Substitutions in a nanobody directed at a peptidyl-prolyl isomerase

An arginine on a strand of the target stood between a largely hydrophobic pocket and an aspartate-rich loop, and these features made up much of the site. The target was a peptidyl-prolyl cis-trans isomerase from the Terrabacteria group, or possibly one domain of it. All structures and outcomes here came from computational prediction, not laboratory measurement.

Target sequence: MKIIKFEIILKDGKKMQAELFPELAPISVENFVNLIKNKYFDGLIFHRVIKDFMIQGGGMDVKMNEKGGLEPIKGEFSINGWNKNATNLKHLPGVLSMARTNDMNSATSQFFIVTGDASFLDGQYASFGKLSNEESLKIALEISNCETTTHDYHDDVPTEPIIIETMNLI

Starting nanobody (VHH) sequence: QVQLQESGGGLVQAGGSLRLSCTTSGFISSIDKVSWFRQAPGEEREFVGRIKPRDGSTRYADSVKGRFTISRDNAKNTFYLQMNSLKTEDTAVYYCAALFYIGIGSYWGQGTQVTVSS

Predicted complex (target, then binder):
């Protein structure tokens, strides 16, 4: 199966490596690759982390302001009528998937990395990649277990910002 | 998909009480939190409080602490905002909002008017 490799470099120097599956979610992967190429994620954070579940980022800066400026994409999951290639990637630890509003066609840049059993999301969110190795998964797990606080009405915000320095295709 | 409907608003005298309801339907297991906001005419929406259905934990804005309580009916998909010791400055349209575990922003109801007369 065709894969596209990339890395997430955090400001503290830690690096997660991941693989994208364009044959499973071509729209989501094309969108994400374009955002990597345009350095859209540079300086954005993982702004919402939940122990034993996931880490979410790619839309907020260190001041908790939305970056925005993107067109939404079609949701590539079964309850939205997507059944191309028949099998969505199950939401198990290490899987990358697109966040969205209640509107099934509202994803733009926010994504999450699964860190616990999130199989209740299967068929409802567009899984489009996975972390390449155990070291990358260990980093995501460490992030999901970090100390959190509230910011205005946002819950589950890392006390120390977890900043995406950049992402690179590799 | 989740749908939200607020109810229970109305006119009440200062010092009185009122209970608002937020009925949710759809995939309720995907809801991380339910929040209440309010908006007075010409003002921005103001956070009131929220409950996390998973563990029942709550958080409130300083302006309503000790007067307002958020709860959930364990047998129904309904969340309540119990408002006691109401003041004229509590007059607003009250909205409930749901944040999904994997949400971008909250999904909002249509709102219910609360008017507190002196």
């Amino acid at each position: 199966m065709k894969i596209i490799k990339f890395e997430i470099i955090l400001k503290d120097g830690k690096k997660m490596q991941a693989e994208l599956f364009p044959e499973l979610a071509p729209i989501s992967v094309e969108n994400f690759v374009n955002l990597i190429k345009n350095k859209y994620f540079d300086g954005l954070i993982f702004h919402r982390v939940i122990k034993d579940f996931m880490i979410q980022g790619g839309g907020m800066d260190v001041k908790m302001n939305e970056k925005g400026g993107l067109e939404p994409i079609k949701g590539e999951f079964s309850i939205n009528g997507w059944n191309k290639n028949a099998t969505n990637l199950k939401h198990l630890p290490g899987v990358l998937s697109m966040a969205r509003t209640n509107d099934m066609n509202s994803a733009t840049s926010q994504f999450f990395i699964v860190t616990g059993d999130a199989s209740f999301l299967d068929g409802q969110y567009a899984s489009f990649g996975k972390l390449s190795n155990e070291e990358s998964l260990k980093i995501a797990l460490e992030i999901s277990n970090c100390e959190t606080t509230t910011h205005d009405y946002h819950d589950d915000v890392p006390t120390e910002p977890i900043i995406i320095e950049t992402m690179n295709l590799i | 998909q989740v749908q939200l409907q607020e109810s229970g608003g109305g006119l009440v005298q200062a010092g009185g009480s009122l209970r608002l309801s937020c009925t949710t339907s759809g995939f309720i297991s995907s809801i991380d939190k339910v929040s209440w906001f309010r908006q007075a005419p010409g003002e921005e929406r103001e956070f009131v409080g929220r409950i996390k259905p998973r563990d029942g934990s709550t958080r409130y804005a300083d302006s309503v602490k000790g007067r307002f309580t958020i709860s959930r009916d364990n047998a129904k998909n309904t969340f309540y905002l119990q408002m006691n010791s109401l003041k004229t400055e509590d007059t607003a349209v009250y909205y409930c909002a749901a944040l999904f575990y994997i949400g971008i922003g909250s999904y909002w109801g249509q709102g219910t008017q609360v008017t507190v007369s002196s």

Numbering ran sequentially along each chain, following no antibody scheme. At the start, that arginine, target Arg48, formed a salt bridge with binder Asp32 and hydrogen bonds with the CDR3 backbone. Binder Ile102 occupied the pocket, and basic residues of CDR1 and CDR2 faced target Asp155 and Asp156.

1. Changing tyrosine 101 to phenylalanine and isoleucine 104 to tyrosine yielded a binder predicted to grip the target about as firmly as the start. In CDR3, either ring at 101 lay against target Phe53 and Phe120. Binder Tyr104 traded a backbone hydrogen bond with target Arg100 for a bond to the backbone of target Ser106, perhaps an even exchange. The start remained the working design.

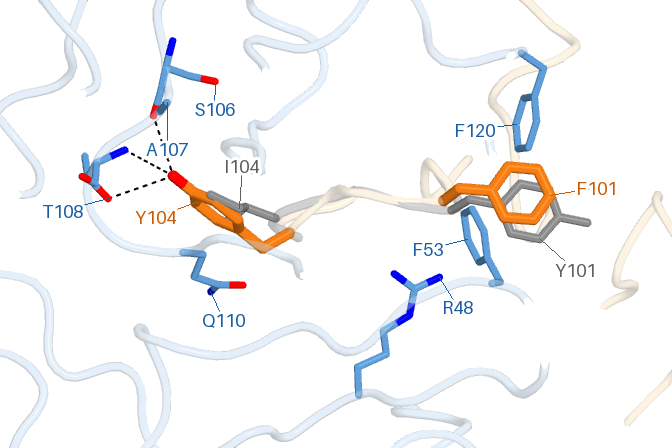
Tyrosine 101 to phenylalanine and isoleucine 104 to tyrosine, with old side chains gray, new ones orange, and target residues including Phe53, Gln110 and Phe120 blue. Dashes in these pictures mark polar contacts in a single prediction; the description keeps to bonds found in a majority of the models.

2. For predicted binding, proline 53 to serine with glycine 105 to serine was beneficial. Position 53 in CDR2 had no persistent contact before or after, and Ser105 in CDR3 only grazed target Thr101, so the contacts did not explain the gain. Both substitutions were carried forward.

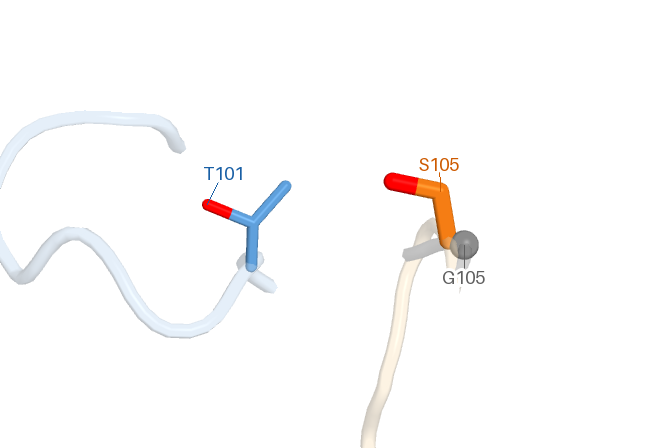
Glycine 105 to serine, with target Thr101.

3. With arginine 50 to tyrosine and leucine 99 to proline, predicted affinity worsened sharply. The variant could not be placed reliably on the target. Removing the CDR2 arginine's salt bridge to target Asp155 may have been costly, as may constraining the CDR3 backbone with proline. Neither was kept.

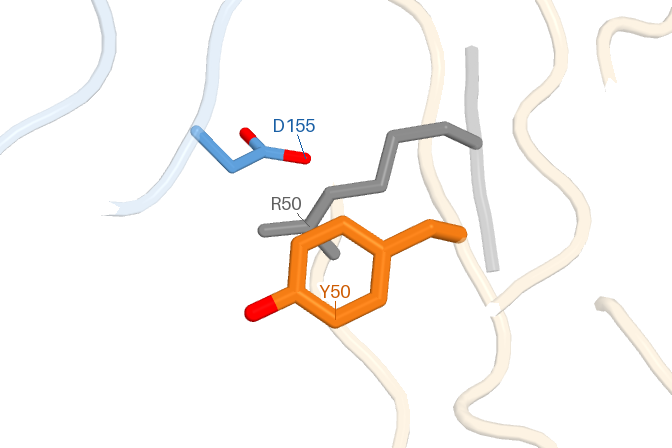
Arginine 50 to tyrosine, with target Asp155.

4. The computed effect of aspartate 32 to tyrosine was, in a word, neutral. This CDR1 position gave up its salt bridge to target Arg48 but no longer held a negative charge near target Asp156. The tyrosine hydrogen-bonded to that aspartate and rested on target Ile50. Gains and losses plausibly cancelled, and the working design was unchanged.

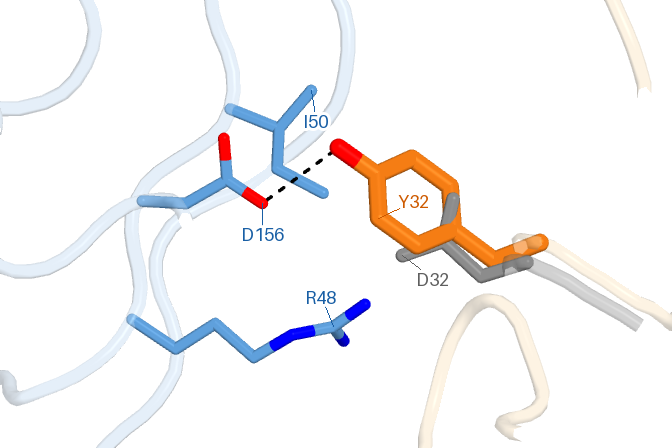
Aspartate 32 to tyrosine, with target Arg48, Ile50 and Asp156.

5. Arginine 54 to methionine appeared inconsequential for modelled binding. The CDR2 arginine had touched target Ile50, whereas methionine found no lasting partner, suggesting that this contact contributed little. Arginine was retained.

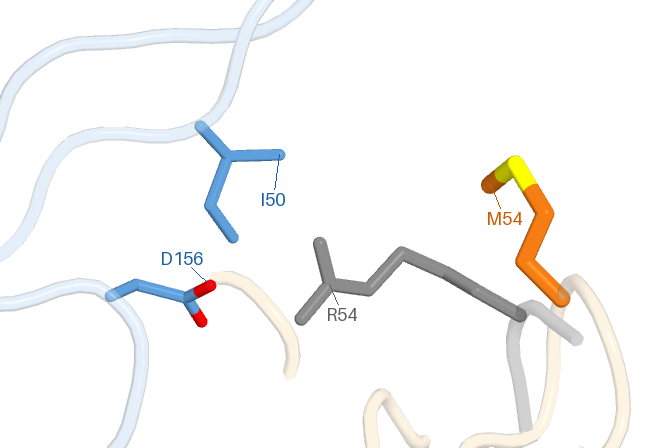
Arginine 54 to methionine, with target Ile50 and Asp156.

6. Under lysine 52 to asparagine and isoleucine 102 to arginine, interaction was predicted to be strongly disfavoured, and no dependable binding arrangement emerged. Binder Ile102 had nestled among target Phe53, Met54, Ala99, Phe112, Leu121 and Tyr125, probably a poor place to bury a charge. Replacing the CDR2 lysine also removed a salt-bridge partner of target Asp156. Both were discarded.

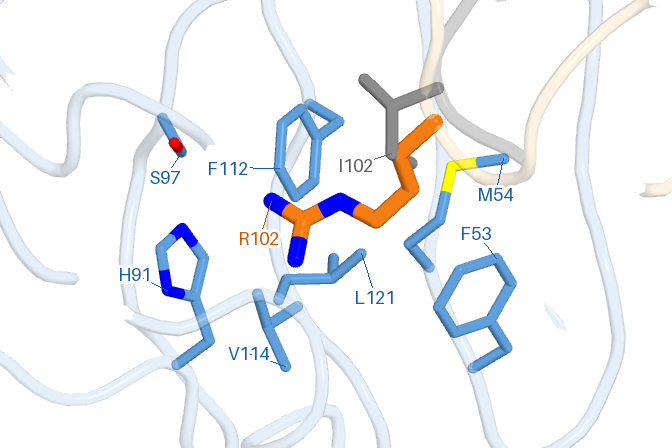
Isoleucine 102 to arginine, laid onto the earlier design's pose, with target Phe53, Met54, Phe112 and Leu121.

7. Isoleucine 104 to threonine and serine 106 to leucine gave a binder expected to hold the target more firmly than the working design. Threonine preserved the contacts with target Ala99, Arg100 and Gln110, including the backbone hydrogen bond. Leucine added packing against target Tyr153, a possible source of the gain, although neither substitution was tested alone. Both were adopted.

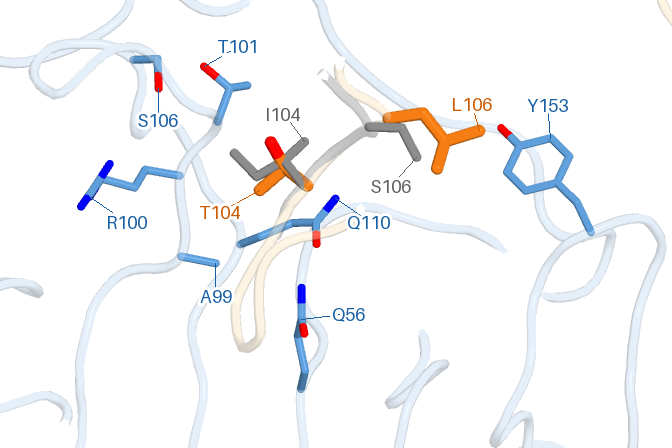
Isoleucine 104 to threonine and serine 106 to leucine, with target Ala99, Arg100, Gln110 and Tyr153.

8. As far as computed binding went, tyrosine 107 to asparagine was neutral. Both CDR3 side chains lay against target Asn102, and the asparagine's added hydrogen bond to that residue's backbone brought no evident advantage. The working design kept tyrosine.

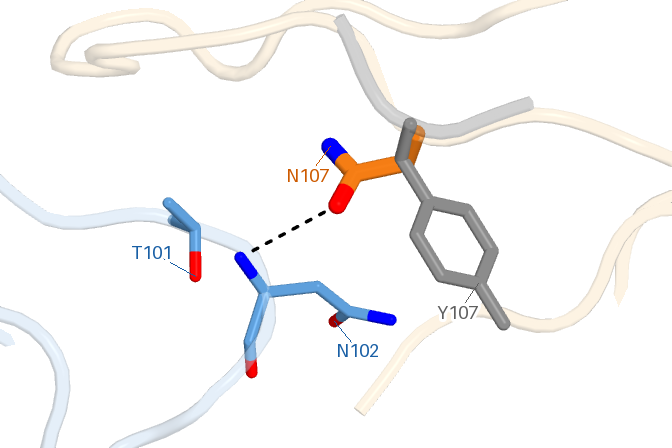
Tyrosine 107 to asparagine, with target Thr101 and Asn102.

9. With phenylalanine 100 to asparagine, predicted affinity improved. The CDR3 ring had leaned on target Thr101 and Asn102, while asparagine made only glancing contacts. Elsewhere, binder Thr104 gained a hydrogen bond to the target Thr101 backbone, and binder Arg54 met target Ile50 and formed a salt bridge with Asp156. A smaller, polar residue may have let the loops settle better. It was carried forward.

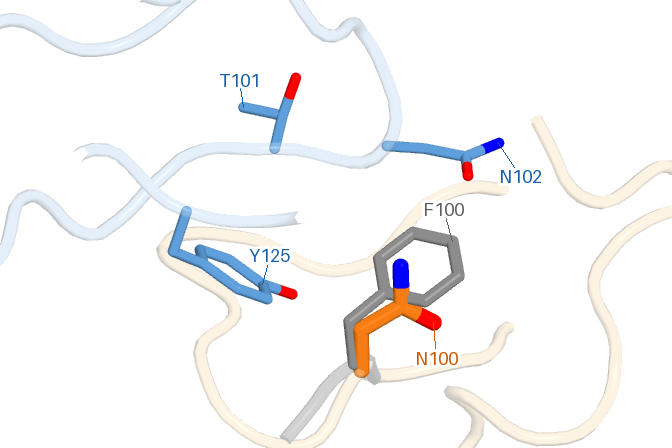
Phenylalanine 100 to asparagine, with target Thr101, Asn102 and Tyr125.

10. The prediction for lysine 33 to tyrosine, lysine 52 to tyrosine and asparagine 100 to glutamine was, in short, much worse. The lysines had formed salt bridges with target Asp155 and Asp156, respectively. Both tyrosines reached Asp155, and glutamine bonded to the target Asn102 backbone, but binder Phe47 and Arg59 lost contacts along the acidic loop. Reduced positive charge was a likely contributor. None was kept.

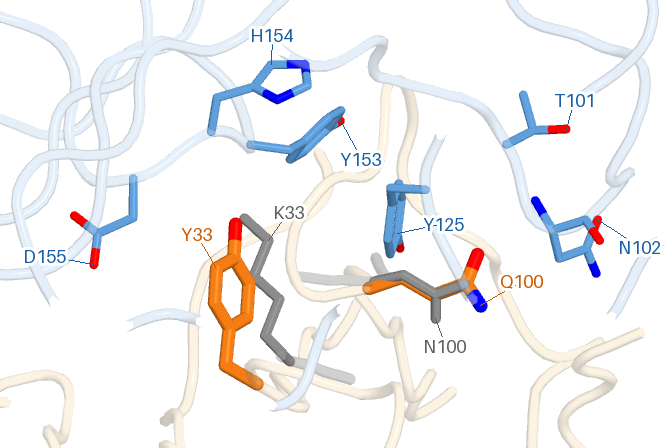
Lysine 33 to tyrosine and asparagine 100 to glutamine, with target Asn102, Tyr153 and Asp155.

11. Leucine 99 to isoleucine, isoleucine 102 to valine and tyrosine 107 to asparagine produced a binder with a firmer predicted grip. In the pocket, valine lost target Phe53, Met54 and Leu121, kept Ala99, Phe112 and Tyr125, and added Gln56, while its backbone gained a hydrogen bond to Tyr125. Binder Ile99 and Asn107 only brushed target Asn102, and binder Asn100 now bonded to the target Thr101 backbone. This step did not separate the three effects, and all three substitutions were adopted.

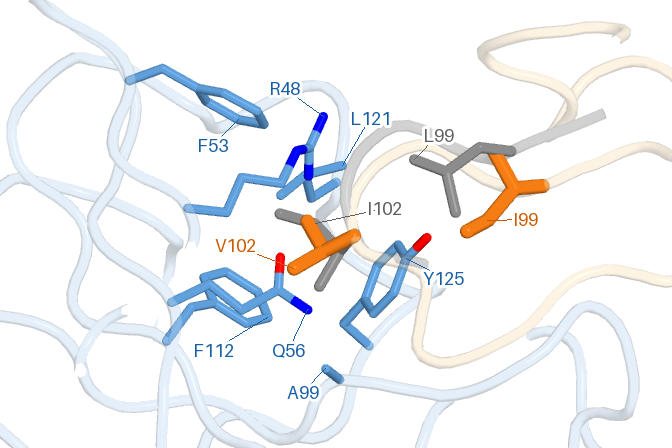
Isoleucine 102 to valine and leucine 99 to isoleucine, with target Arg48, Gln56, Phe112 and Tyr125.

12. In terms of modelled binding, aspartate 32 to phenylalanine was beneficial. Packing against target Arg48 and Ile50 replaced the salt bridge, and binder Lys33, no longer near the like-charged Arg48, regained its bond to the target Tyr153 backbone. Tyrosine had been neutral here in step 4, so the benefit may have depended on the absent hydroxyl or on the intervening substitutions. Phenylalanine joined the working design.

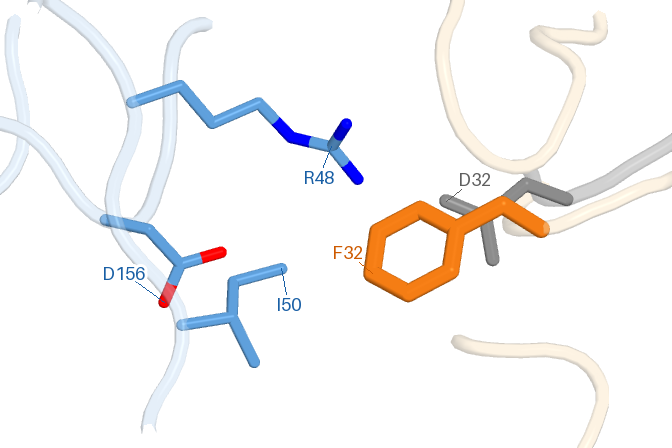
Aspartate 32 to phenylalanine, with target Arg48, Ile50 and Asp156.

13. After threonine 104 to valine, serine 105 to glycine and asparagine 107 to tryptophan, expected affinity fell steeply. Valine resembles threonine but lacks its hydroxyl, and the hydrogen bond to the target Thr101 backbone disappeared. Glycine and tryptophan kept their predecessors' contacts, though added flexibility or bulk could also have mattered. The set was dropped.

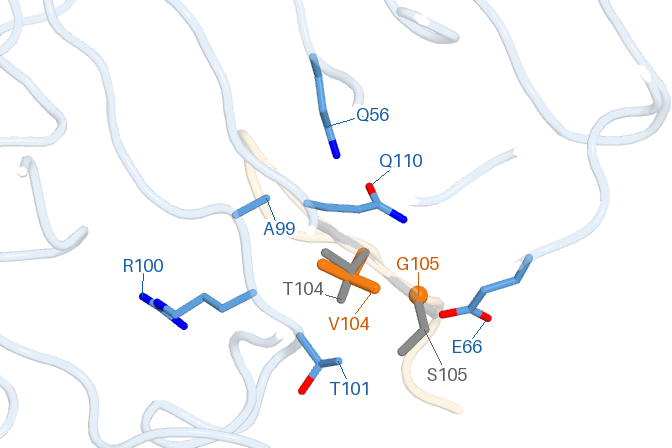
Threonine 104 to valine and serine 105 to glycine, with target Arg100, Thr101 and Gln110.

14. Serine 30 to asparagine, arginine 54 to leucine and threonine 104 to tyrosine were together predicted to be far worse. Asn30 in CDR1 gained a hydrogen bond to target Tyr125, and position 54 lost only a marginal contact. Binder Tyr104 bonded to the backbone of target Ser106 in place of those of Arg100 and Thr101. Tyrosine had been tolerated in step 1, but replacing threonine cost an additional bond, which may explain the difference. None was retained.

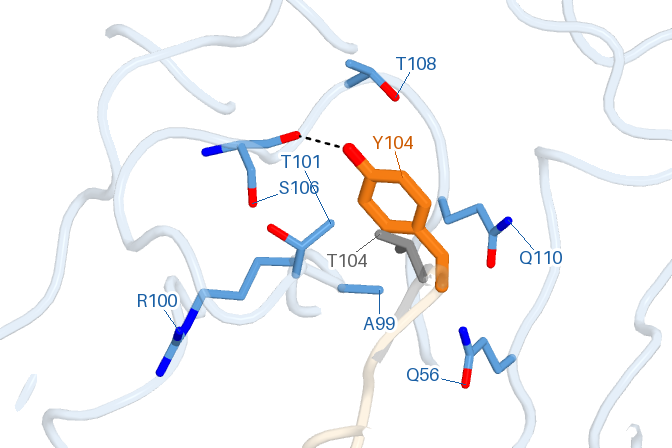
Threonine 104 to tyrosine, with target Arg100, Thr101, Ser106 and Gln110.

15. Serine 30 to tyrosine with valine 102 to tryptophan appeared severely detrimental to computed binding, leaving the complex without a trustworthy geometry. Tryptophan was probably too large for the space valine had occupied beside target Gln56, Phe112 and Tyr125, although the CDR1 tyrosine could have contributed. The working design stood.

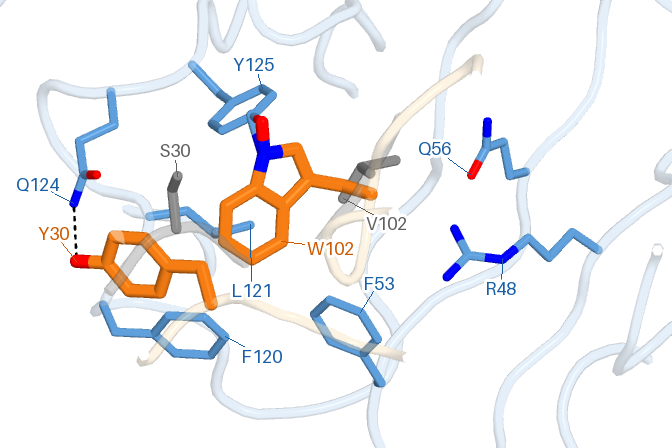
Valine 102 to tryptophan and serine 30 to tyrosine, with target Phe53, Gln56, Gln124 and Tyr125.

16. Under glycine 103 to tryptophan, the modelled interaction was heavily disfavoured. The glycine backbone had hydrogen-bonded to target Gln56, whereas tryptophan lay against target Thr101 and Asn102. Neighbouring binder Val102 gained target Met54 but lost Gln56 and Ala99, suggesting that the bulk displaced the CDR3 tip. Glycine stayed.

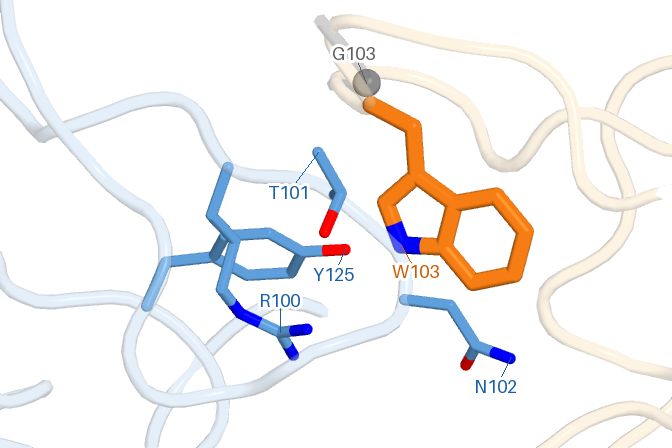
Glycine 103 to tryptophan, with target Arg100, Thr101, Asn102 and Tyr125.

17. Arginine 50 to histidine and arginine 59 to leucine yielded a binder predicted to grip much less firmly. Both CDR2 salt bridges to target Asp155 vanished, as did the hydrogen bonds from position 59 to the backbones of target Asp152 and Tyr153. Shorter, largely uncharged side chains presumably could not hold this acidic loop. Both arginines were kept.

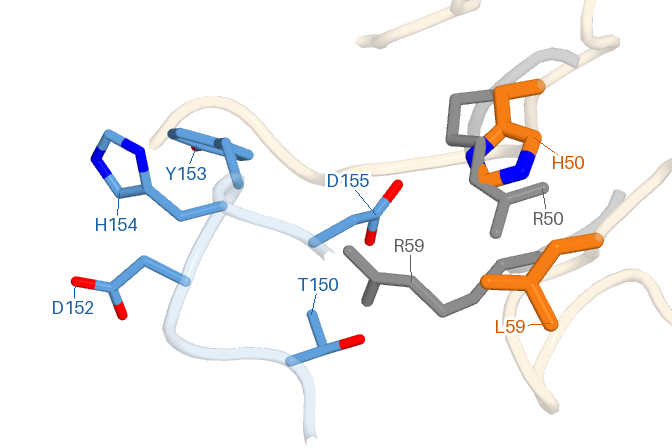
Arginine 50 to histidine and arginine 59 to leucine, with target Asp152, Tyr153 and Asp155.

18. For expected binding, arginine 59 to histidine with threonine 104 to glutamine was highly detrimental. Histidine maintained none of the arginine's contacts, and binder Lys33 and Phe47 lost interactions with target Tyr153. Glutamine hydrogen-bonded to the backbone of target Ser106 instead of Thr101. Either substitution could have been responsible, and neither was adopted.

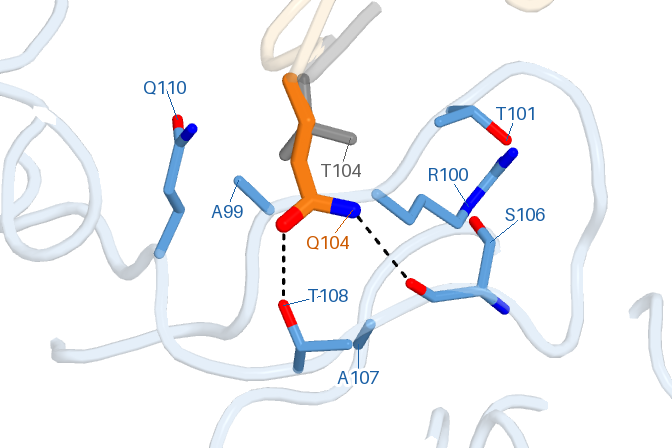
Threonine 104 to glutamine, with target Arg100, Thr101, Ser106 and Gln110.

The working design from step 12 was the best overall, with a confidently modelled interface and far better predicted binding than the start.

Final sequence: QVQLQESGGGLVQAGGSLRLSCTTSGFISSIFKVSWFRQAPGEEREFVGRIKSRDGSTRYADSVKGRFTISRDNAKNTFYLQMNSLKTEDTAVYYCAAINYVGTSLNWGQGTQVTVSS

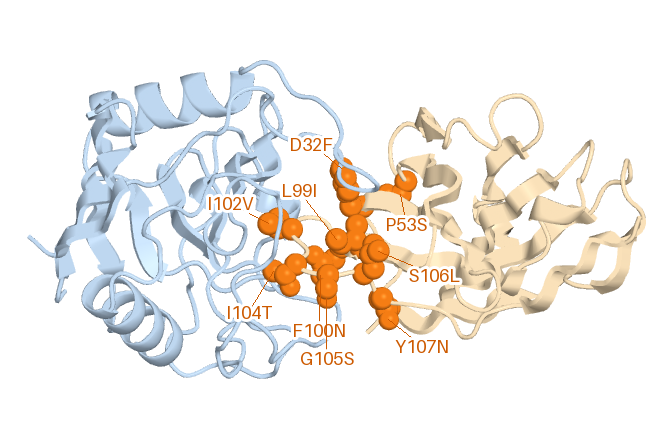
The final complex, with the target pale blue, the binder pale orange and side chains differing from the start shown as orange spheres.

At the pocket, the predictions favoured a compact CDR3 tip: an aromatic residue at binder position 101, valine or isoleucine at 102, glycine at 103 and threonine at 104, all offering backbone hydrogen bonds. Asparagine was preferred to phenylalanine at binder position 100, and phenylalanine to aspartate at 32, beside target Arg48 and Ile50. At the acidic loop, the predictions favoured positive charge from binder Lys33, Arg50 and Arg59 around target Asp155, with hydrophobic binder Phe37, Phe47 and Leu106 against target Tyr153.

The predictions argued against bulk at binder position 103, a charged or very large residue at 102, loss of threonine at 104 and removal of the basic residues facing target Asp155. Only the first of these cautions rested on a single substitution, and the others were inferred from combined changes.